Side-chain replacements in a minibinder against a Pasteurellaceae G domain-containing protein

The binder covers a surface of the Pasteurellaceae G domain-containing protein formed mainly by the C-terminal helix, the loop leading into it and a neighbouring strand. All structures and outcomes described here are computed, and none is measured.

Target sequence, possibly one domain of the protein: MKKVIIGFYGAANNGKTNSLNELINFFDHSKNPNNFSNKDKLECFDYNGIKLGITTDGDYKETISQNIQTLIKKKCDIIVTACRTKGETHDAINSYKKDYDIHYITCPYLYGVEGSQPNEEKLKKLYFSSAVFVKSYIDQLLK

Starting binder, a helical chain of 81 residues: QDEEDDEEEEEELKQLEKQLEQLLEEVKNNPSAYPKAMSIAFEAMKTILKKYPKLSRKEKARVLQKIMMILYEIYEIKEQQ

Structure prediction before any mutation:
Amino acid sequence: MKKVIIGFYGAANNGKTNSLNELINFFDHSKNPNNFSNKDKLECFDYNGIKLGITTDGDYKETISQNIQTLIKKKCDIIVTACRTKGETHDAINSYKKDYDIHYITCPYLYGVEGSQPNEEKLKKLYFSSAVFVKSYIDQLLK
Amino acid sequence: QDEEDDEEEEEELKQLEKQLEQLLEEVKNNPSAYPKAMSIAFEAMKTILKKYPKLSRKEKARVLQKIMMILYEIYEIKEQQ
């Protein structure tokens, strides 16, 4: 398996950042109790013999390009980045097709689609389940 | 007009749900089945996104959220081991 970039896509406020923050927290079991911020992050982890990079800021082409370059310089083999459903953020990710296999995964929670906003307990479970799903996708790539 | 296609898609979704429920029972009885259960859930999500182009955005969200809650339940069973 060669190097991969996974675009985790969805509309603004569709839970992309919260889901990818759960993914970061899943890998980062160190004692960082104040690392629960909902702010955008860029992290790199050693996982099963590869370097895994995760970046949560996906609304703008320029930010995505800068963060991908940072993770490439850190020698990440798999990069997970938030992005929008279509448009310039996909163009930024697709520009790496020569050296990376490009995969897209939808953020499975579509905020507000079912009418009433889900309560905080259900949202936390959905964000966590999204993270578990993306981790399973990564694990499949490593087999 | 495309209600016949919608019935076929609904039946496939019901079969996927049954498959995931059977995986829940399998994981309860055999924790080593967890990787297989997650793989099948992943393929179910891919199937929904690719095979059902006529499903509305609302219906896709309903089904995806249901699958994600089933995945949460599978994960929770594993964590209680």

Each round alters the template, meaning the best design so far, and is compared with it. Replacements are always in the binder. The starting design is the first template, and it has no reliably predicted placement on the target.

Round 1. Replacing E with T at position 43, in helix 2, leaves predicted binding about the same. A negative charge is removed, but the placement remains uncertain and no contacts can be assigned. The template is kept.

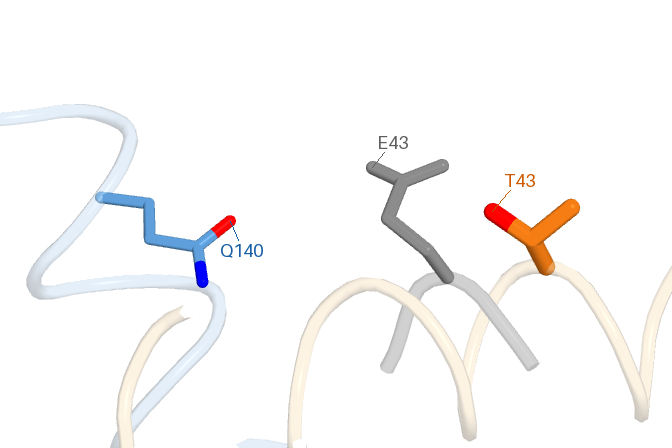
E to T at position 43 near target Q140, with the old side chain in gray, the new one in orange and the target in blue. Only one of the repeated predictions is pictured each time, with dashes for its possible hydrogen bonds; some don't hold up in repeat predictions, and the text doesn't count them.

Round 2. Helix 3 receives R to P at position 57, K to R at position 58 and Q to I at position 65, and predicted binding is weaker. Proline restricts the backbone and isoleucine removes a polar amide, but without a dependable pose no cause can be identified.

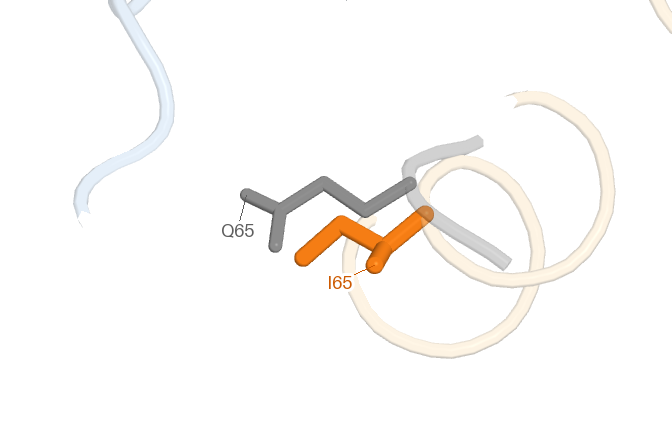
Q to I at position 65, with the old binder overlaid on the new pose and no target residue within drawing range.

Round 3. A variant with M to V at position 45, Q to H at position 65 and Y to F at position 75 underperforms in silico. Helix 2 gains a branched side chain, while helix 3 gains an imidazole and loses a hydroxyl. Neither design docks convincingly, so the result is unexplained.

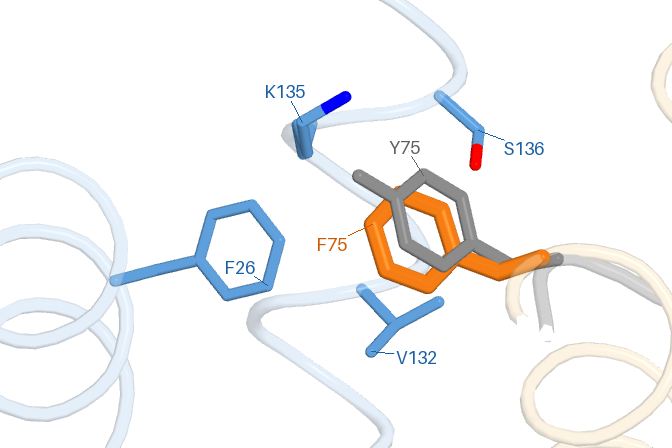
Y to F at position 75 near target F26, V132, K135 and S136, with the old binder overlaid on the new pose.

Round 4. With M to F at position 45 alone, predicted binding is weaker. A rigid ring may fit this helix 2 site less readily than flexible methionine, although there are no trustworthy contacts to confirm it.

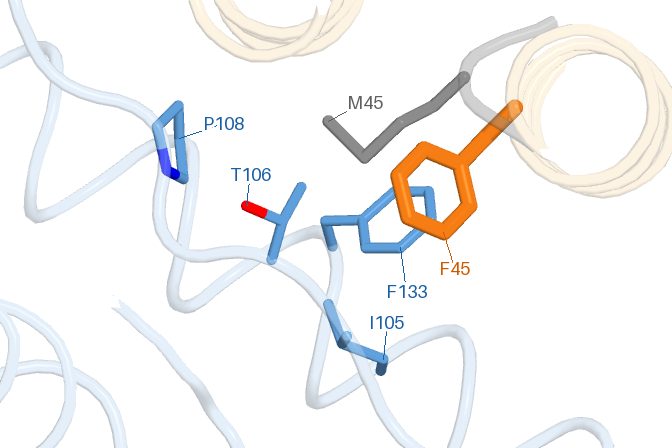
M to F at position 45 near target I105, T106, P108 and F133.

Round 5. Together, Y to A at position 34, R to M at position 57 and Y to S at position 75 underperform in silico. Helices 2 and 3 each lose an aromatic ring, and helix 3 also loses a positive charge. The binding mode stays unresolved, and the effects cannot be separated.

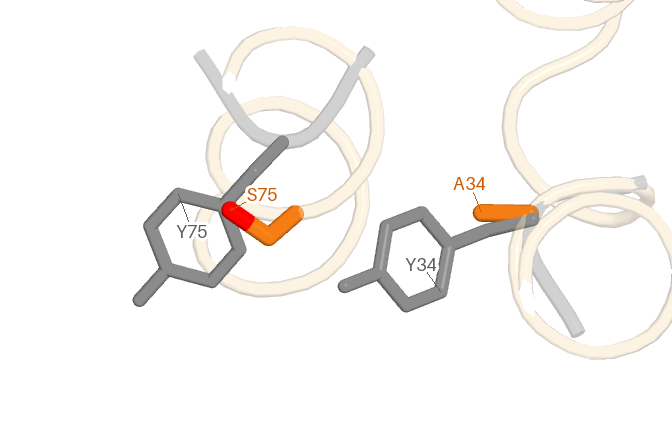
Y to S at position 75 and Y to A at position 34, with the old binder overlaid on the new pose and no target residue nearby.

Round 6. M to R at position 69 gives weaker predicted binding. Helix 3 may need a nonpolar side chain here more than a charged one, but this is inferred from chemistry alone, as neither design has a settled position.

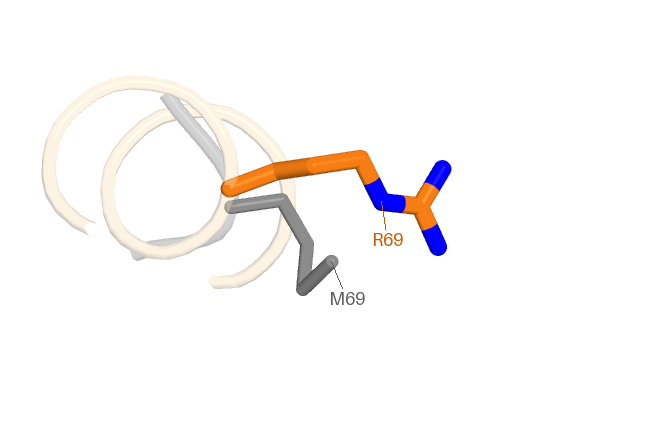
M to R at position 69, with the old binder overlaid on the new pose and no target residue close enough to draw.

Round 7. The replacements are L to F at position 49, K to E at position 58 and Y to E at position 75, and the variant underperforms in silico. Helix 2 becomes bulkier and helix 3 more acidic. No credible interface emerges to show which change matters.

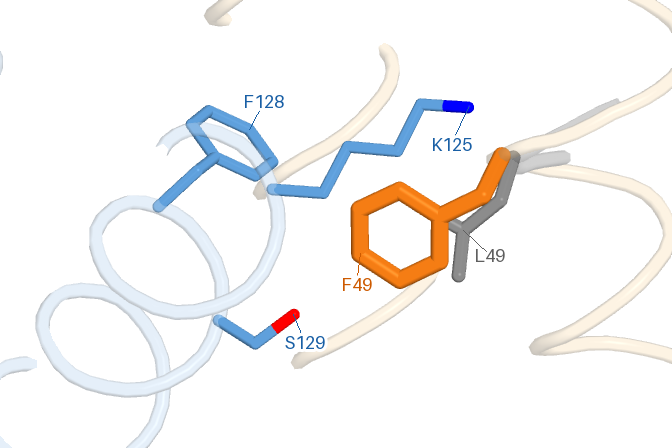
L to F at position 49 near target K125, F128 and S129, with the old binder overlaid on the new pose.

Round 8. After Q to V at position 65, M to W at position 69 and Y to K at position 72, predicted binding is weaker. These changes reshape one face of helix 3, but the docking is too uncertain to interpret. The starting design remains the template.

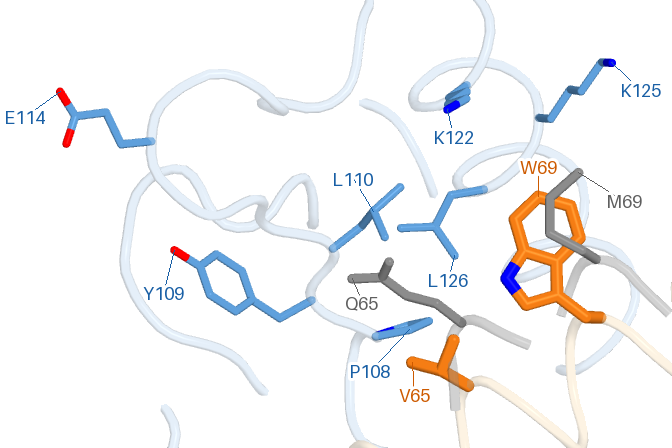
Q to V at position 65 and M to W at position 69 near target P108, Y109, L110, E114, K122, K125 and L126.

Round 9. M to L at position 68 outperforms the template in silico. The binder now has a defined placement, with L68 of helix 3 resting against target P108, L126, S129 and S130 and hydrogen-bonding through its backbone to S129. Leucine is shorter and less flexible than methionine, and probably fits more snugly between the target's loop and helix. This variant becomes the template.

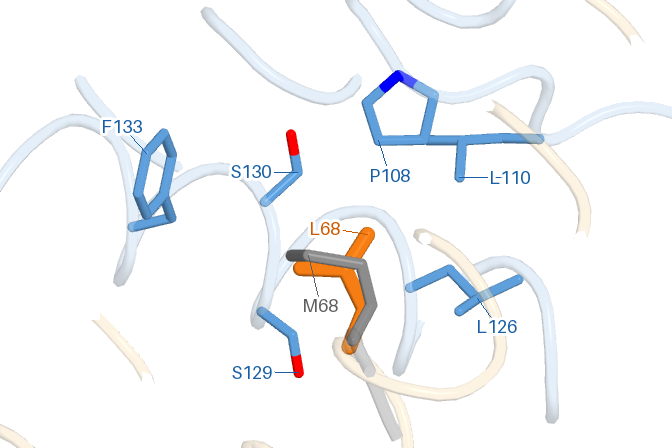
M to L at position 68 among target P108, L110, L126, S129, S130 and F133.

Round 10. Combining M to L at position 38, K to A at position 46 and R to E at position 57 makes predicted binding weaker. In the template, binder M38 grazes target V132 and S136, binder K46 brushes target F133 and Q140, and binder R57 has no lasting contact. The variant can no longer be placed with confidence, which such light contacts do little to explain.

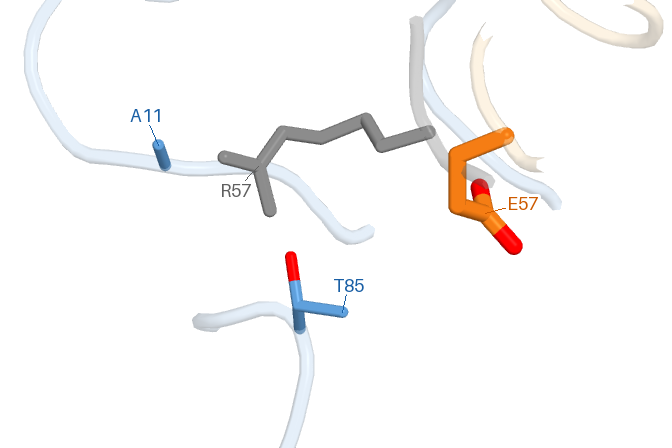
R to E at position 57 near target A11 and T85, with the variant overlaid on the earlier design's pose.

Round 11. With R to Q at position 57, L to K at position 68 and M to H at position 69, predicted binding is far weaker. The defined pose disappears, along with the seating of binder L68 and the packing of binder M69 against target K122, K125 and L126. A charge beside target P108 and L126 is a plausible cause, although the replacements are not tested separately.

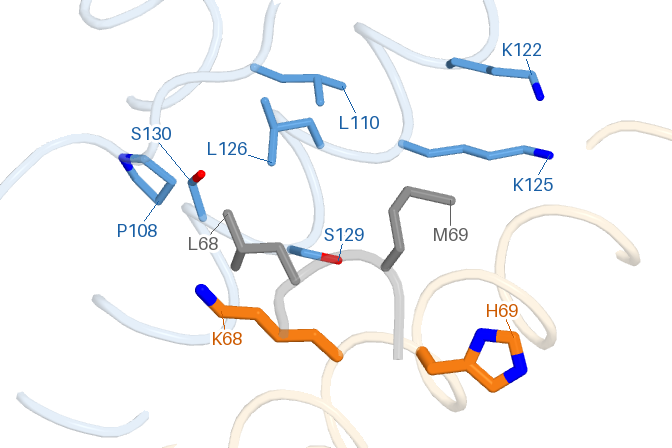
L to K at position 68 and M to H at position 69 near target P108, L110, K122, K125, L126, S129 and S130.

Round 12. S to E at position 39, in helix 2, underperforms in silico. Neither side chain touches the target consistently. Binder K58 loses contact with target V113, but the contacts offer no clear reason for the decline.

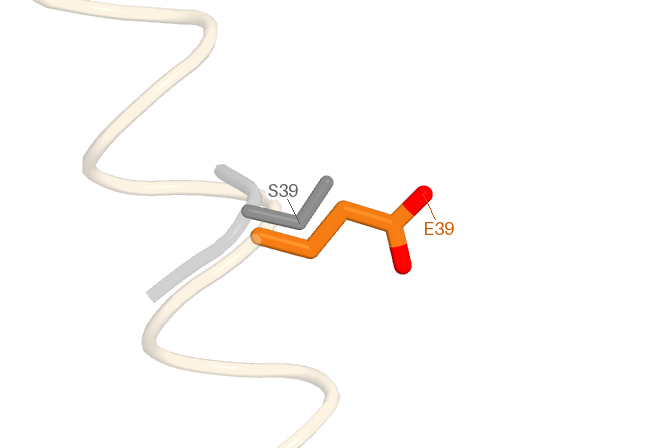
S to E at position 39, with no target residue near enough to be shown.

Round 13. On its own, Q to I at position 65 leaves predicted binding far weaker. Binder Q65 lies against target L126, yet the more hydrophobic isoleucine leaves the complex without a reliable arrangement. The site appears to need something besides nonpolar surface, perhaps glutamine's reach or its amide.

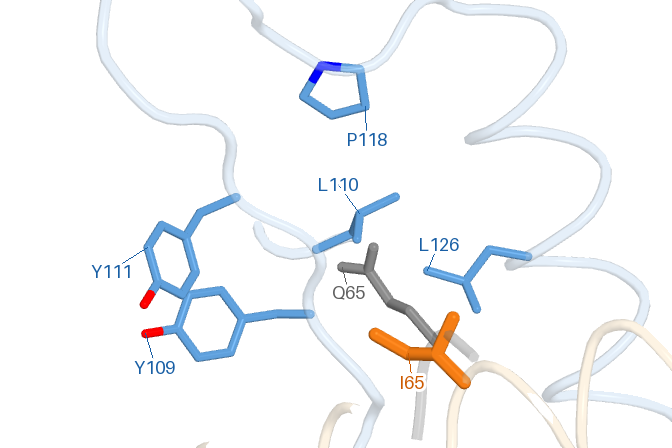
Q to I at position 65 near target Y109, L110, Y111, P118 and L126.

Round 14. A to L at position 41, L to T at position 49 and L to Q at position 64 make predicted binding far stronger. In helix 2, L41 lightly touches target F133, where alanine had no regular contact. The smaller T49 keeps target T106 but gives up I105 and F133. In helix 3, Q64 retains leucine's packing on target P108 and adds a hydrogen bond to the backbone of target Y109.

Elsewhere, binder M45 gains target T106, and binder R57 gains target Y109 and V113, while binder K58 loses V113. An amide that pairs with the loop backbone could well anchor the binder, but no single replacement can be credited. All three pass into the new template.

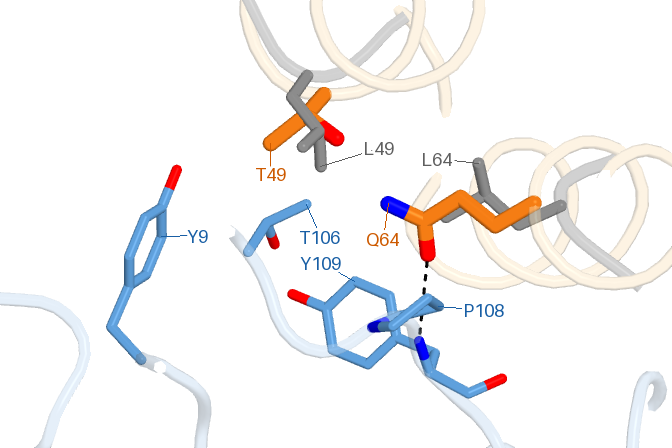
L to T at position 49 and L to Q at position 64 near target Y9, T106, P108 and Y109, with the old binder overlaid on the new pose.

Round 15. A to D at position 61, in helix 3, underperforms by a wide margin in silico. Aspartate meets target Y109 and V113 just as alanine does, and binder L71 gains target S129. However, binder R57 loses Y109 and V113, and binder K58 loses target G115. A larger, charged group against these largely nonpolar side chains probably unseats the start of the helix.

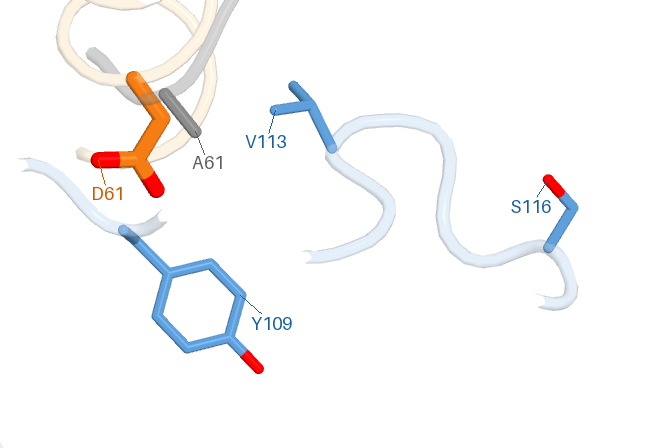
A to D at position 61 beside target Y109, V113 and S116.

Round 16. For K to E at position 14, M to H at position 45 and Q to I at position 65, predicted binding is far weaker. Position 14, in helix 1, stays clear of the target, and binder H45 keeps methionine's partners, target T106, P108 and F133. Binder I65 packs on target L110 and L126 but cannot make the hydrogen bonds that Q65 forms in this template with the backbone of target Y109 and S116.

Binder R57 also loses target V113, and binder K58 loses target G115 and its backbone hydrogen bond to target S116. Given round 13, position 65 is the likeliest cause, though the more polar histidine may contribute.

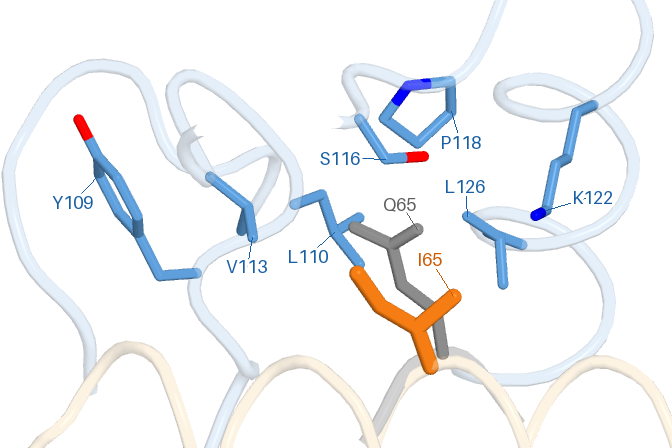
Q to I at position 65 near target Y109, L110, V113, S116, P118, K122 and L126.

The best design is that of round 14, which carries L41, T49, Q64 and L68. Its interface is confidently modelled, and its predicted binding is far stronger than that of the starting design.

Final binder: QDEEDDEEEEEELKQLEKQLEQLLEEVKNNPSAYPKAMSILFEAMKTITKKYPKLSRKEKARVQQKILMILYEIYEIKEQQ

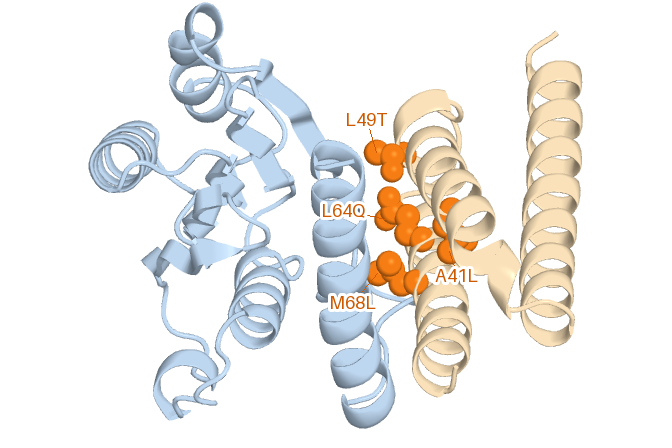
The final complex, with the target in pale blue, the binder in pale orange and side chains that differ from the start as orange spheres.

Against the target's C-terminal helix, the predictions favor nonpolar and aromatic side chains. Binder L68 sits centrally against target P108, L126, S129, S130 and F133, and is the only improvement isolated by a single replacement. Binder M69, L71, Y72 and Y75 extend this surface over the target helix from K122 to F133, with Y75 also reaching target F26. From helix 2, binder F42 covers target F133, S136, Y137 and Q140, while binder M45 and T49 meet target T106. Positions 42 and 71 are never varied, so their support is structural only.

Against the target loop, the predictions favor a small, uncharged residue at binder position 61 and glutamines at 64 and 65 that hydrogen-bond to the target backbone, with firmer evidence for 65. Binder R57, K58 and K60 flank these residues along the loop. The predictions disfavor aspartate at 61 and isoleucine at 65 most clearly. They also disfavor phenylalanine at 45, arginine at 69, glutamate at 39 and, less certainly, lysine at 68.